# Side-chain swaps in a minibinder against a MarR family regulator

The target is a MarR family winged helix-turn-helix transcriptional regulator from Clostridioides mangenotii. Its binding site is helical, with hydrophobic patches set among charged and polar side chains.

Target sequence: MVGRSKDETLGYYIRNISHELYYMGDQTLKSLEITNQQGRLLSVIYDSIMDGTEISRRFLEDFMHLKGPSVTSILRGLEEKGYIIRTTRKDDARAMVLTVTDKGERLVKEVRSVFSNVEQALQCGLNQEEKDMLMNLLAKVCRNLPEESKR

The binder has 66 residues and three helices.

Starting sequence: SDELIAILSGISMLVYILARSEGKSSKEAVDIARDFLEAQGIPDDLVDRAMDPFLSYAPFFDPRNQ

In silico complex, binder last:
Amino acid sequence: MVGRSKDETLGYYIRNISHELYYMGDQTLKSLEITNQQGRLLSVIYDSIMDGTEISRRFLEDFMHLKGPSVTSILRGLEEKGYIIRTTRKDDARAMVLTVTDKGERLVKEVRSVFSNVEQALQCGLNQEEKDMLMNLLAKVCRNLPEESKR
Amino acid sequence: SDELIAILSGISMLVYILARSEGKSSKEAVDIARDFLEAQGIPDDLVDRAMDPFLSYAPFFDPRNQ
Repeated sequence: MVGRSKDETLGYYIRNISHELYYMGDQTLKSLEITNQQGRLLSVIYDSIMDGTEISRRFLEDFMHLKGPSVTSILRGLEEKGYIIRTTRKDDARAMVLTVTDKGERLVKEVRSVFSNVEQALQCGLNQEEKDMLMNLLAKVCRNLPEESKR
Repeated sequence: SDELIAILSGISMLVYILARSEGKSSKEAVDIARDFLEAQGIPDDLVDRAMDPFLSYAPFFDPRNQ
């Protein structure tokens, strides 16, 4: 008995569904000519402004799990595409001030609409009983995986 | 193994989607997915690795959709 057979039936479908979701997301971002990291950074900047959260370089580095030069490169790309405006405070050239342009706001909303539509499509046709059953079946699958990992 | 992580990531994504379908916010659904894996006895280090690829797309989910 080979675990590949089990993986090709159940594990294959689970991985394939996840892979197709990520693929659709990447194709959407590609069609909008924005990278995943650019979209992530723009989204967190937008949310932080709307929430009143202070945006520092450290905050962005921590959120993105990236070092300063990488964050700077992504910010420059967003600025060049007209999605953000980056300035400094008069009294501190090290203090970065970010705003999201109207173009940037529209992009964030468009991307999120696409992901929301994907979420809705996945559950289409499933009634509540079927959703509950799927959750229970996923729990069983998870419990079986640790036992097979022991081998 | 990378296959185990991929399967756990897929399961967490499905749990997230189901939570969203029940009206949970994006933040709540992420927490539910993590809690789901932990409740099944998955070691913390595997849960963290499984959730990492999923969290790359979390910012694209609207947190105000509650």

All structures and changes in binding described here come from computation, not measurement. Each trial is compared with the working design, the best design up to that point.

## Trial 1: L55Y, F60D, P63H

With L55Y, F60D and P63H, predicted binding is greatly reduced, and the binder cannot be placed reliably. Beforehand, its helix 3 residue Phe60 nestles among target Leu29, Gly39, Arg40, Val111 and Phe115. Burying a carboxylate in that largely nonpolar pocket is probably costly, although the other swaps, beside target Arg40 and Asp47, may contribute.

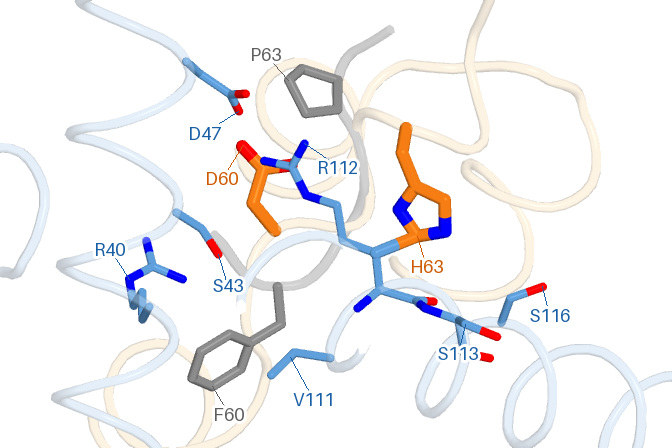
F60D and P63H near target Arg40, Asp47 and Val111, with old side chains gray, new ones orange and target residues blue. Each close-up shows one of several predicted models, with close polar atoms joined by dashes; the text counts only contacts that most of the models share.

## Trial 2: R20M, Q40K, F54D

The combination of R20M, Q40K and F54D ranks far worse and yields no dependable complex. Methionine cannot keep binder Arg20's salt bridge to target Glu119. Binder Gln40, in helix 2, hydrogen-bonds to target Arg143, which a lysine might repel. The third swap puts a charge near target Tyr22.

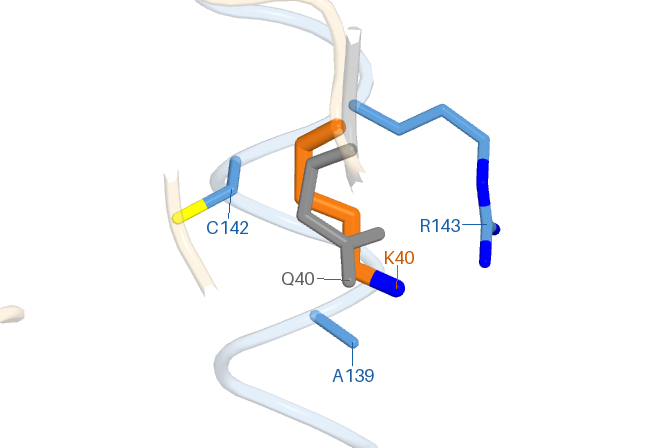
Q40K beside target Ala139, Cys142 and Arg143.

## Trial 3: A6E, P53R, P59A

A binder carrying A6E, P53R and P59A is predicted to bind more weakly. Its positions 6 and 53 keep their target neighbors, Arg15 and Tyr22. Binder Ala59 still meets target Arg40 but lacks proline's contact with target Phe63 and backbone hydrogen bond to Arg112. This trial cannot separate the swaps' effects.

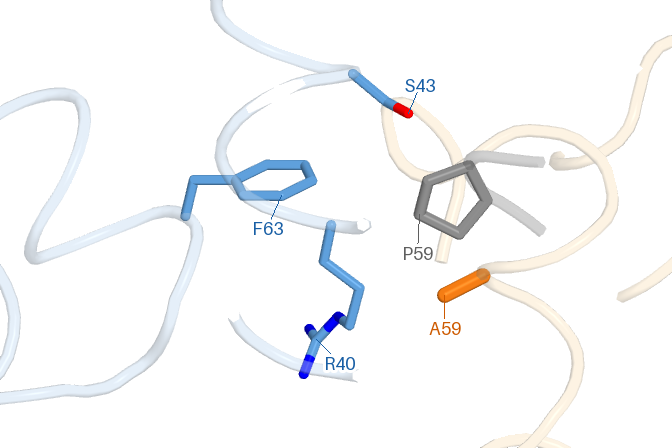
P59A with target Arg40, Ser43 and Phe63.

## Trial 4: L8W, P53Q, F60S

Together, L8W, P53Q and F60S are predicted to be strongly deleterious, leaving the binding mode uncertain. Serine is probably too small and polar to fill the pocket that holds binder Phe60. Tryptophan may also crowd target Leu145, against which binder Leu8 rests.

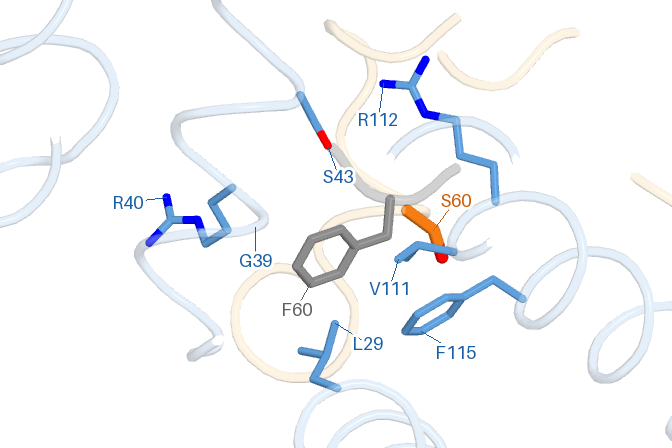
F60S, overlaid on the earlier design's pose, among target Leu29, Val111 and Phe115.

## Trial 5: S21Q, L37Y, Y57W

Predicted binding falls sharply with S21Q, L37Y and Y57W, and no trustworthy arrangement emerges. In the working design, binder Ser21 hydrogen-bonds to target Gln123 and Lys131, while binder Tyr57 lies against target Tyr22 and Phe115 and hydrogen-bonds to Asp26. Each swap adds bulk, so any could disturb the fit.

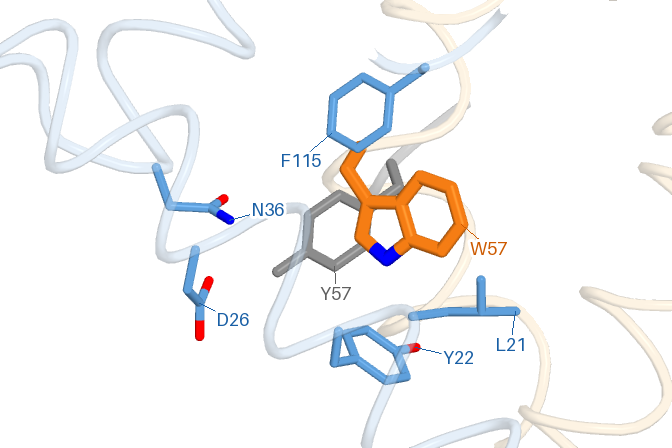
Y57W near target Tyr22, Asp26 and Phe115.

## Trial 6: I7M, F54L, S56N

The variant with I7M, F54L and S56N ranks better and replaces the starting sequence as the working design. In helix 1, binder Met7 keeps isoleucine's contacts with target Gly11 and Ile14 and also reaches Arg15 and Leu145. Binder positions 54 and 56 remain peripheral, and Ser21 loses its hydrogen bond to target Gln123. Methionine's flexible reach is a plausible reason for the gain, though it is not tested alone.

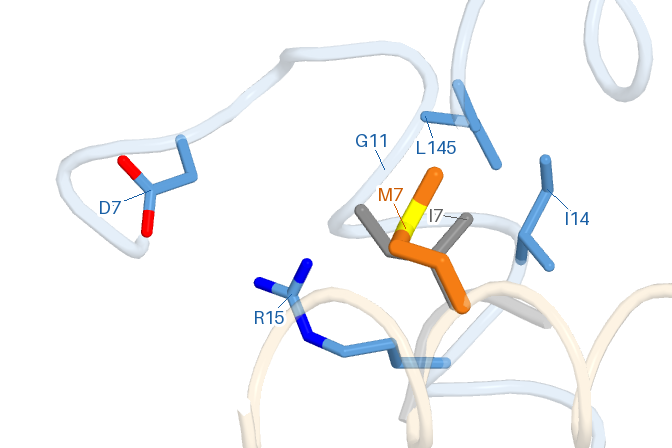
I7M among target Gly11, Ile14, Arg15 and Leu145.

## Trial 7: P59A

On its own, P59A improves predicted binding and is carried forward. Alanine gives up proline's contacts with target Phe63 and Arg112 and only grazes Arg40. However, binder Phe60 gains a backbone hydrogen bond to target Arg112, and binder Tyr57 trades hydrogen bonds with target Tyr22 and Asp26 for one with Glu119. Removing the rigid proline may let helix 3 resettle. The loss in trial 3 therefore probably reflects the accompanying swaps or the earlier background.

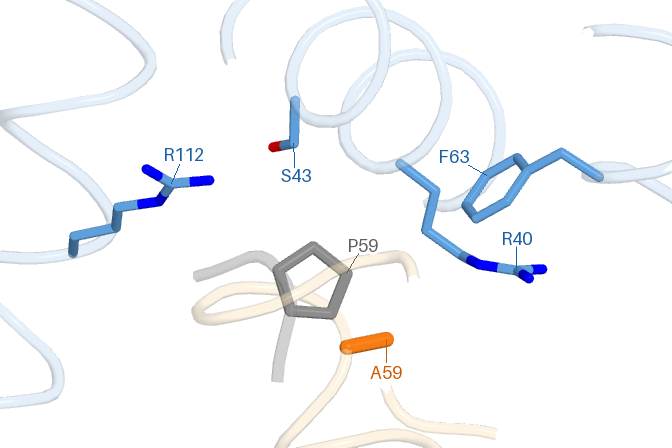
P59A beside target Arg40, Phe63 and Arg112.

## Trial 8: L18I, L37V, Q66L

After L18I, L37V and Q66L, the design is predicted to bind much more weakly, with no well-defined placement. Binder Leu18 normally fits against target Lys131, Leu134 and Met135, whereas the other two positions hardly engage the target. Isoleucine branches closer to the backbone and may suit this patch poorly, but the cause is unresolved.

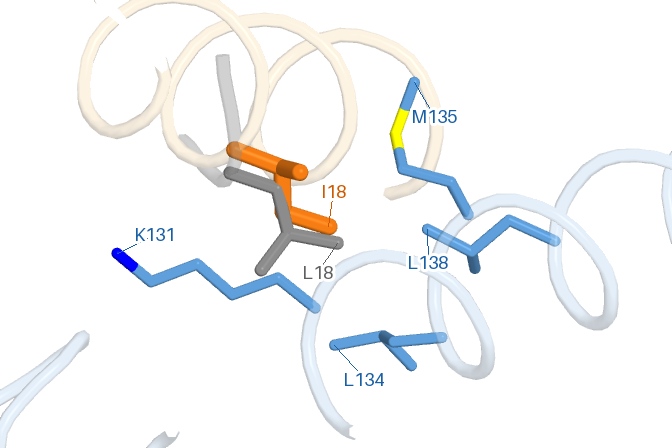
L18I with target Lys131, Leu134 and Met135.

## Trial 9: L14P

L14P alone ranks far worse, and the complex cannot be modeled with confidence. Binder Leu14 sits within helix 1, touching target Ile14, Ile17 and Leu138. Proline lacks the backbone amide hydrogen that a helix needs, so it probably distorts this long binding surface.

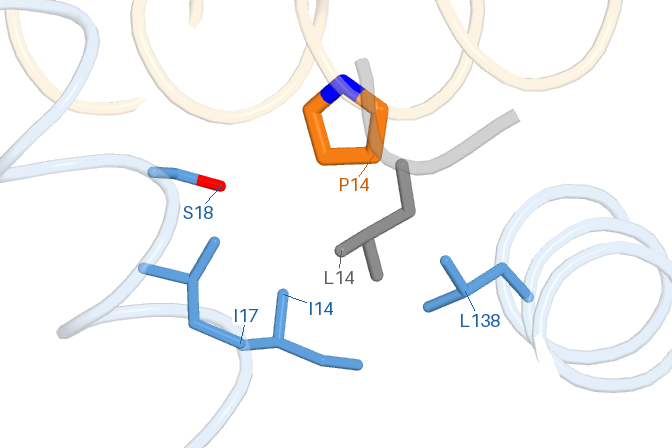
L14P near target Ile14, Ile17 and Leu138.

## Trial 10: S21Q, P43D, F61Y

Combining S21Q, P43D and F61Y greatly reduces predicted binding. Binder Gln21 touches target Gln123 and Lys131 but loses serine's hydrogen bond to the lysine. In the binder's loops, Asp43 exchanges proline's contacts with target Ser149, Lys150 and Arg151 for a backbone hydrogen bond to Ser149, and Tyr61 loses touch with target Arg112. Any of these losses could matter.

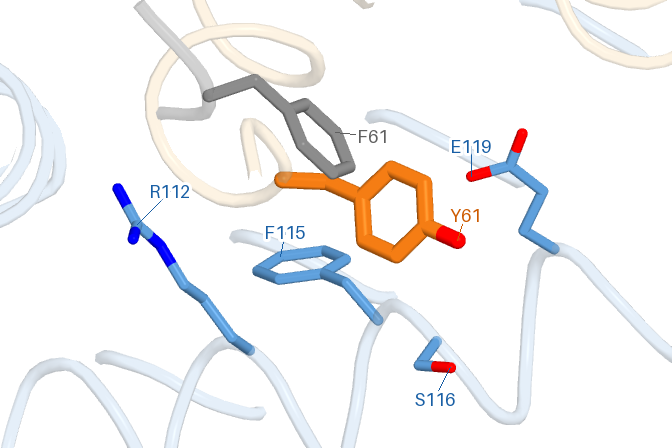
F61Y beside target Arg112, Phe115, Ser116 and Glu119.

## Trial 11: L4V

L4V is predicted to be roughly neutral and is not kept. Near the start of helix 1, leucine contacts target Leu145 and Ser149, while valine meets target Pro146 instead. One modest contact seems to substitute for another.

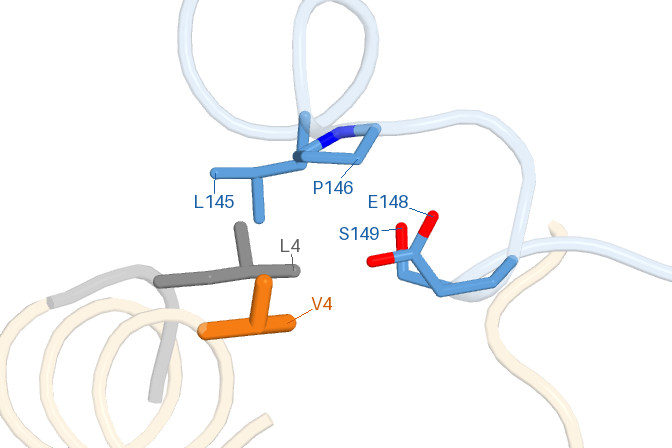
L4V with target Leu145, Pro146 and Ser149.

## Trial 12: S12A, Y16Q, E38K

With S12A, Y16Q and E38K, the binder is predicted to bind more tightly, and all three enter the working design. None of the new side chains touches the target steadily, so direct contacts do not explain the gain. Elsewhere, binder Arg64 forms a salt bridge with target Asp47, and binder Ile42 and Asn56 reach target Cys142 and Arg40, respectively. Some contacts with target Ile14 and Tyr22 disappear. The effect may be indirect, through how the helices sit.

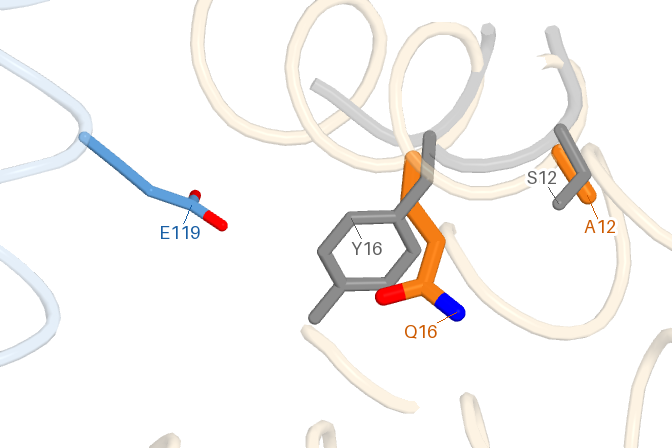
Y16Q and S12A, shown with target Glu119.

## Trial 13: L14V

Predicted binding is essentially unchanged by L14V, so leucine stays. Valine keeps the contact with target Leu138 and exchanges target Ile17 for Leu134. Tolerance of this smaller side chain supports the inference that proline's problem here lies in the backbone.

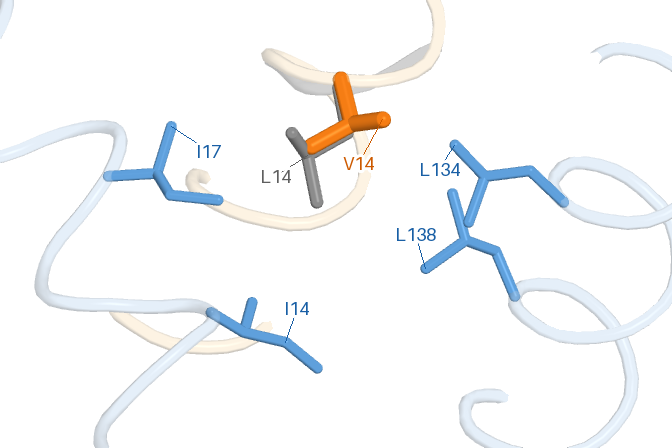
L14V among target Ile17, Leu134 and Leu138.

## Trial 14: M7Q, I11L, R64H

The set M7Q, I11L and R64H ranks far worse, without a credible bound structure. Glutamine brings a polar amide to the binder position facing target Ile14 and Leu145. Leucine reshapes the side chain facing target Ile14, Leu138 and Cys142. Histidine, shorter than arginine and mostly uncharged, is unlikely to preserve the salt bridge to target Asp47. Their individual costs are unknown.

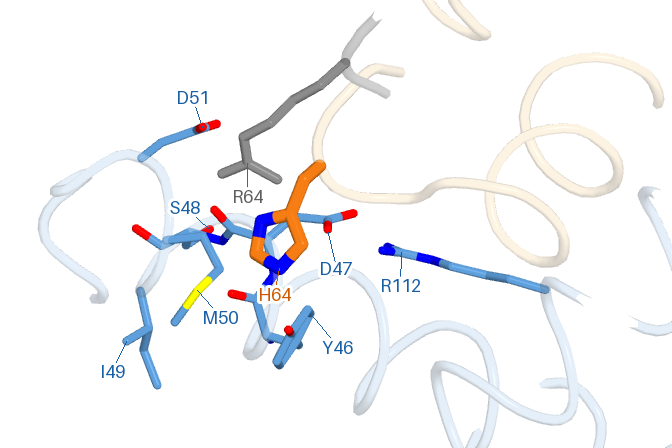
R64H, overlaid on the earlier design's pose, near target Asp47, Met50 and Asp51.

## Trial 15: A59R

A59R is predicted to be deleterious. Binder Ala59 rests against target Arg40, so the swap brings two positive charges together. Binder Arg64 also loses its salt bridge to target Asp47, which now lies near binder Asp62. Repulsion between like charges is a reasonable explanation.

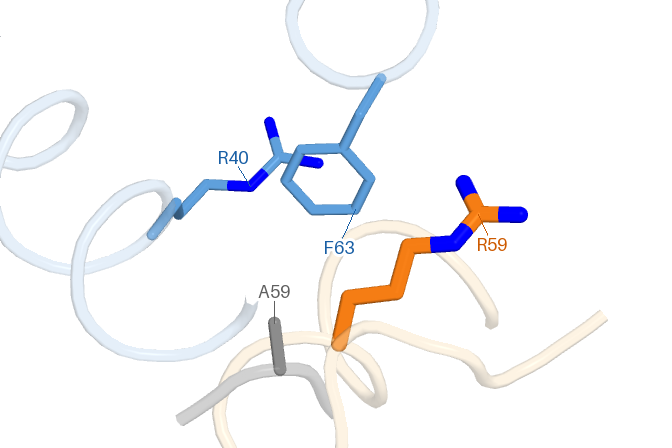
A59R beside target Arg40 and Phe63.

## Trial 16: S21L, F60V, F61N

Much weaker binding is predicted for S21L, F60V and F61N, and the binder's position becomes uncertain. Leucine cannot make serine's hydrogen bond to target Lys131. The other swaps remove two aromatic rings from around target Phe115, probably leaving its nonpolar surroundings poorly covered.

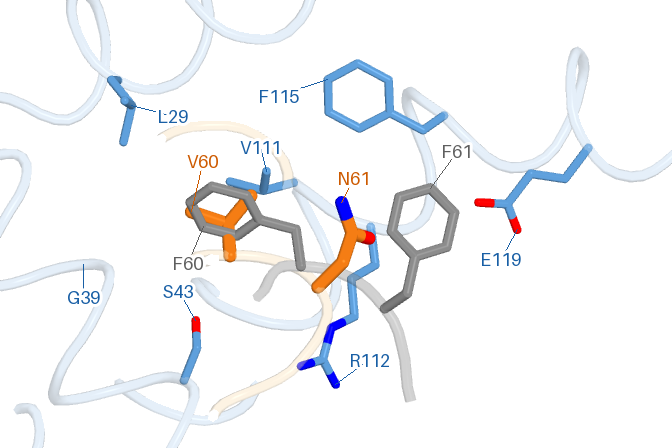
F60V and F61N near target Leu29, Val111, Phe115 and Glu119.

## Trial 17: S21Q

By itself, S21Q ranks far worse. Binder Ser21, late in helix 1, fits against target Gln123 and hydrogen-bonds to Lys131, whereas glutamine only brushes these residues and target Glu119. Both side chains are polar, so length appears to be the difficulty. This swap may also account for much of the loss in trials 5 and 10.

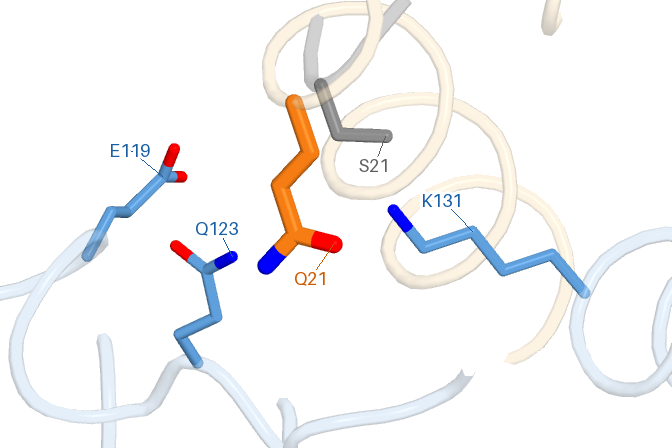
S21Q with target Glu119, Gln123 and Lys131.

## The final design

The best design is the one from trial 12, carrying I7M, S12A, Y16Q, E38K, F54L, S56N and P59A. It ranks far better than the start, and its interface is predicted with confidence.

Final sequence: SDELIAMLSGIAMLVQILARSEGKSSKEAVDIARDFLKAQGIPDDLVDRAMDPLLNYAAFFDPRNQ

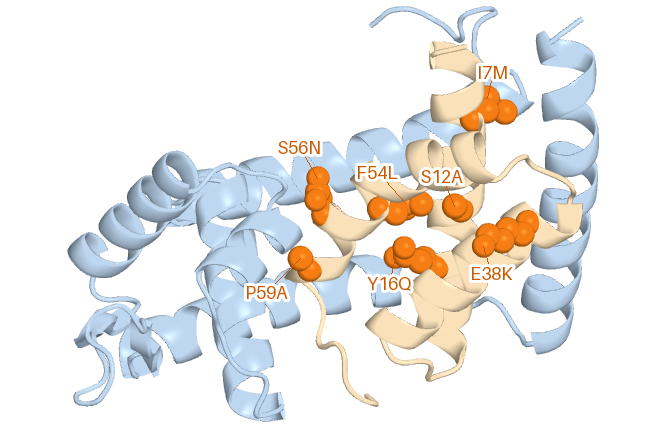
The final complex, with the target pale blue, the binder pale orange and side chains that differ from the start as orange spheres.

## What this target wants from a binder

The predictions favor an unbroken helix 1 with a hydrophobic face. Binder Met7, Ile11, Leu14 and Leu18 cover the target surface formed by Ile14, Leu134, Met135, Leu138 and Leu145, with support from binder Phe36 in helix 2. Valine is tolerated at binder positions 4 and 14. A second anchor is aromatic: binder Tyr57, Phe60 and Phe61 gather around target Phe115. Every variant lacking Phe60 ranks far worse, although each carries other swaps too.

Around these patches, the favored design has a short hydrogen-bonding serine at binder position 21 and a small, neutral alanine at 59. It also pairs binder Arg20, Gln40 and Arg64 with target Glu119, Arg143 and Asp47, respectively. The clearest things to avoid, each predicted from a single swap, are proline at binder position 14, glutamine at 21 and arginine at 59.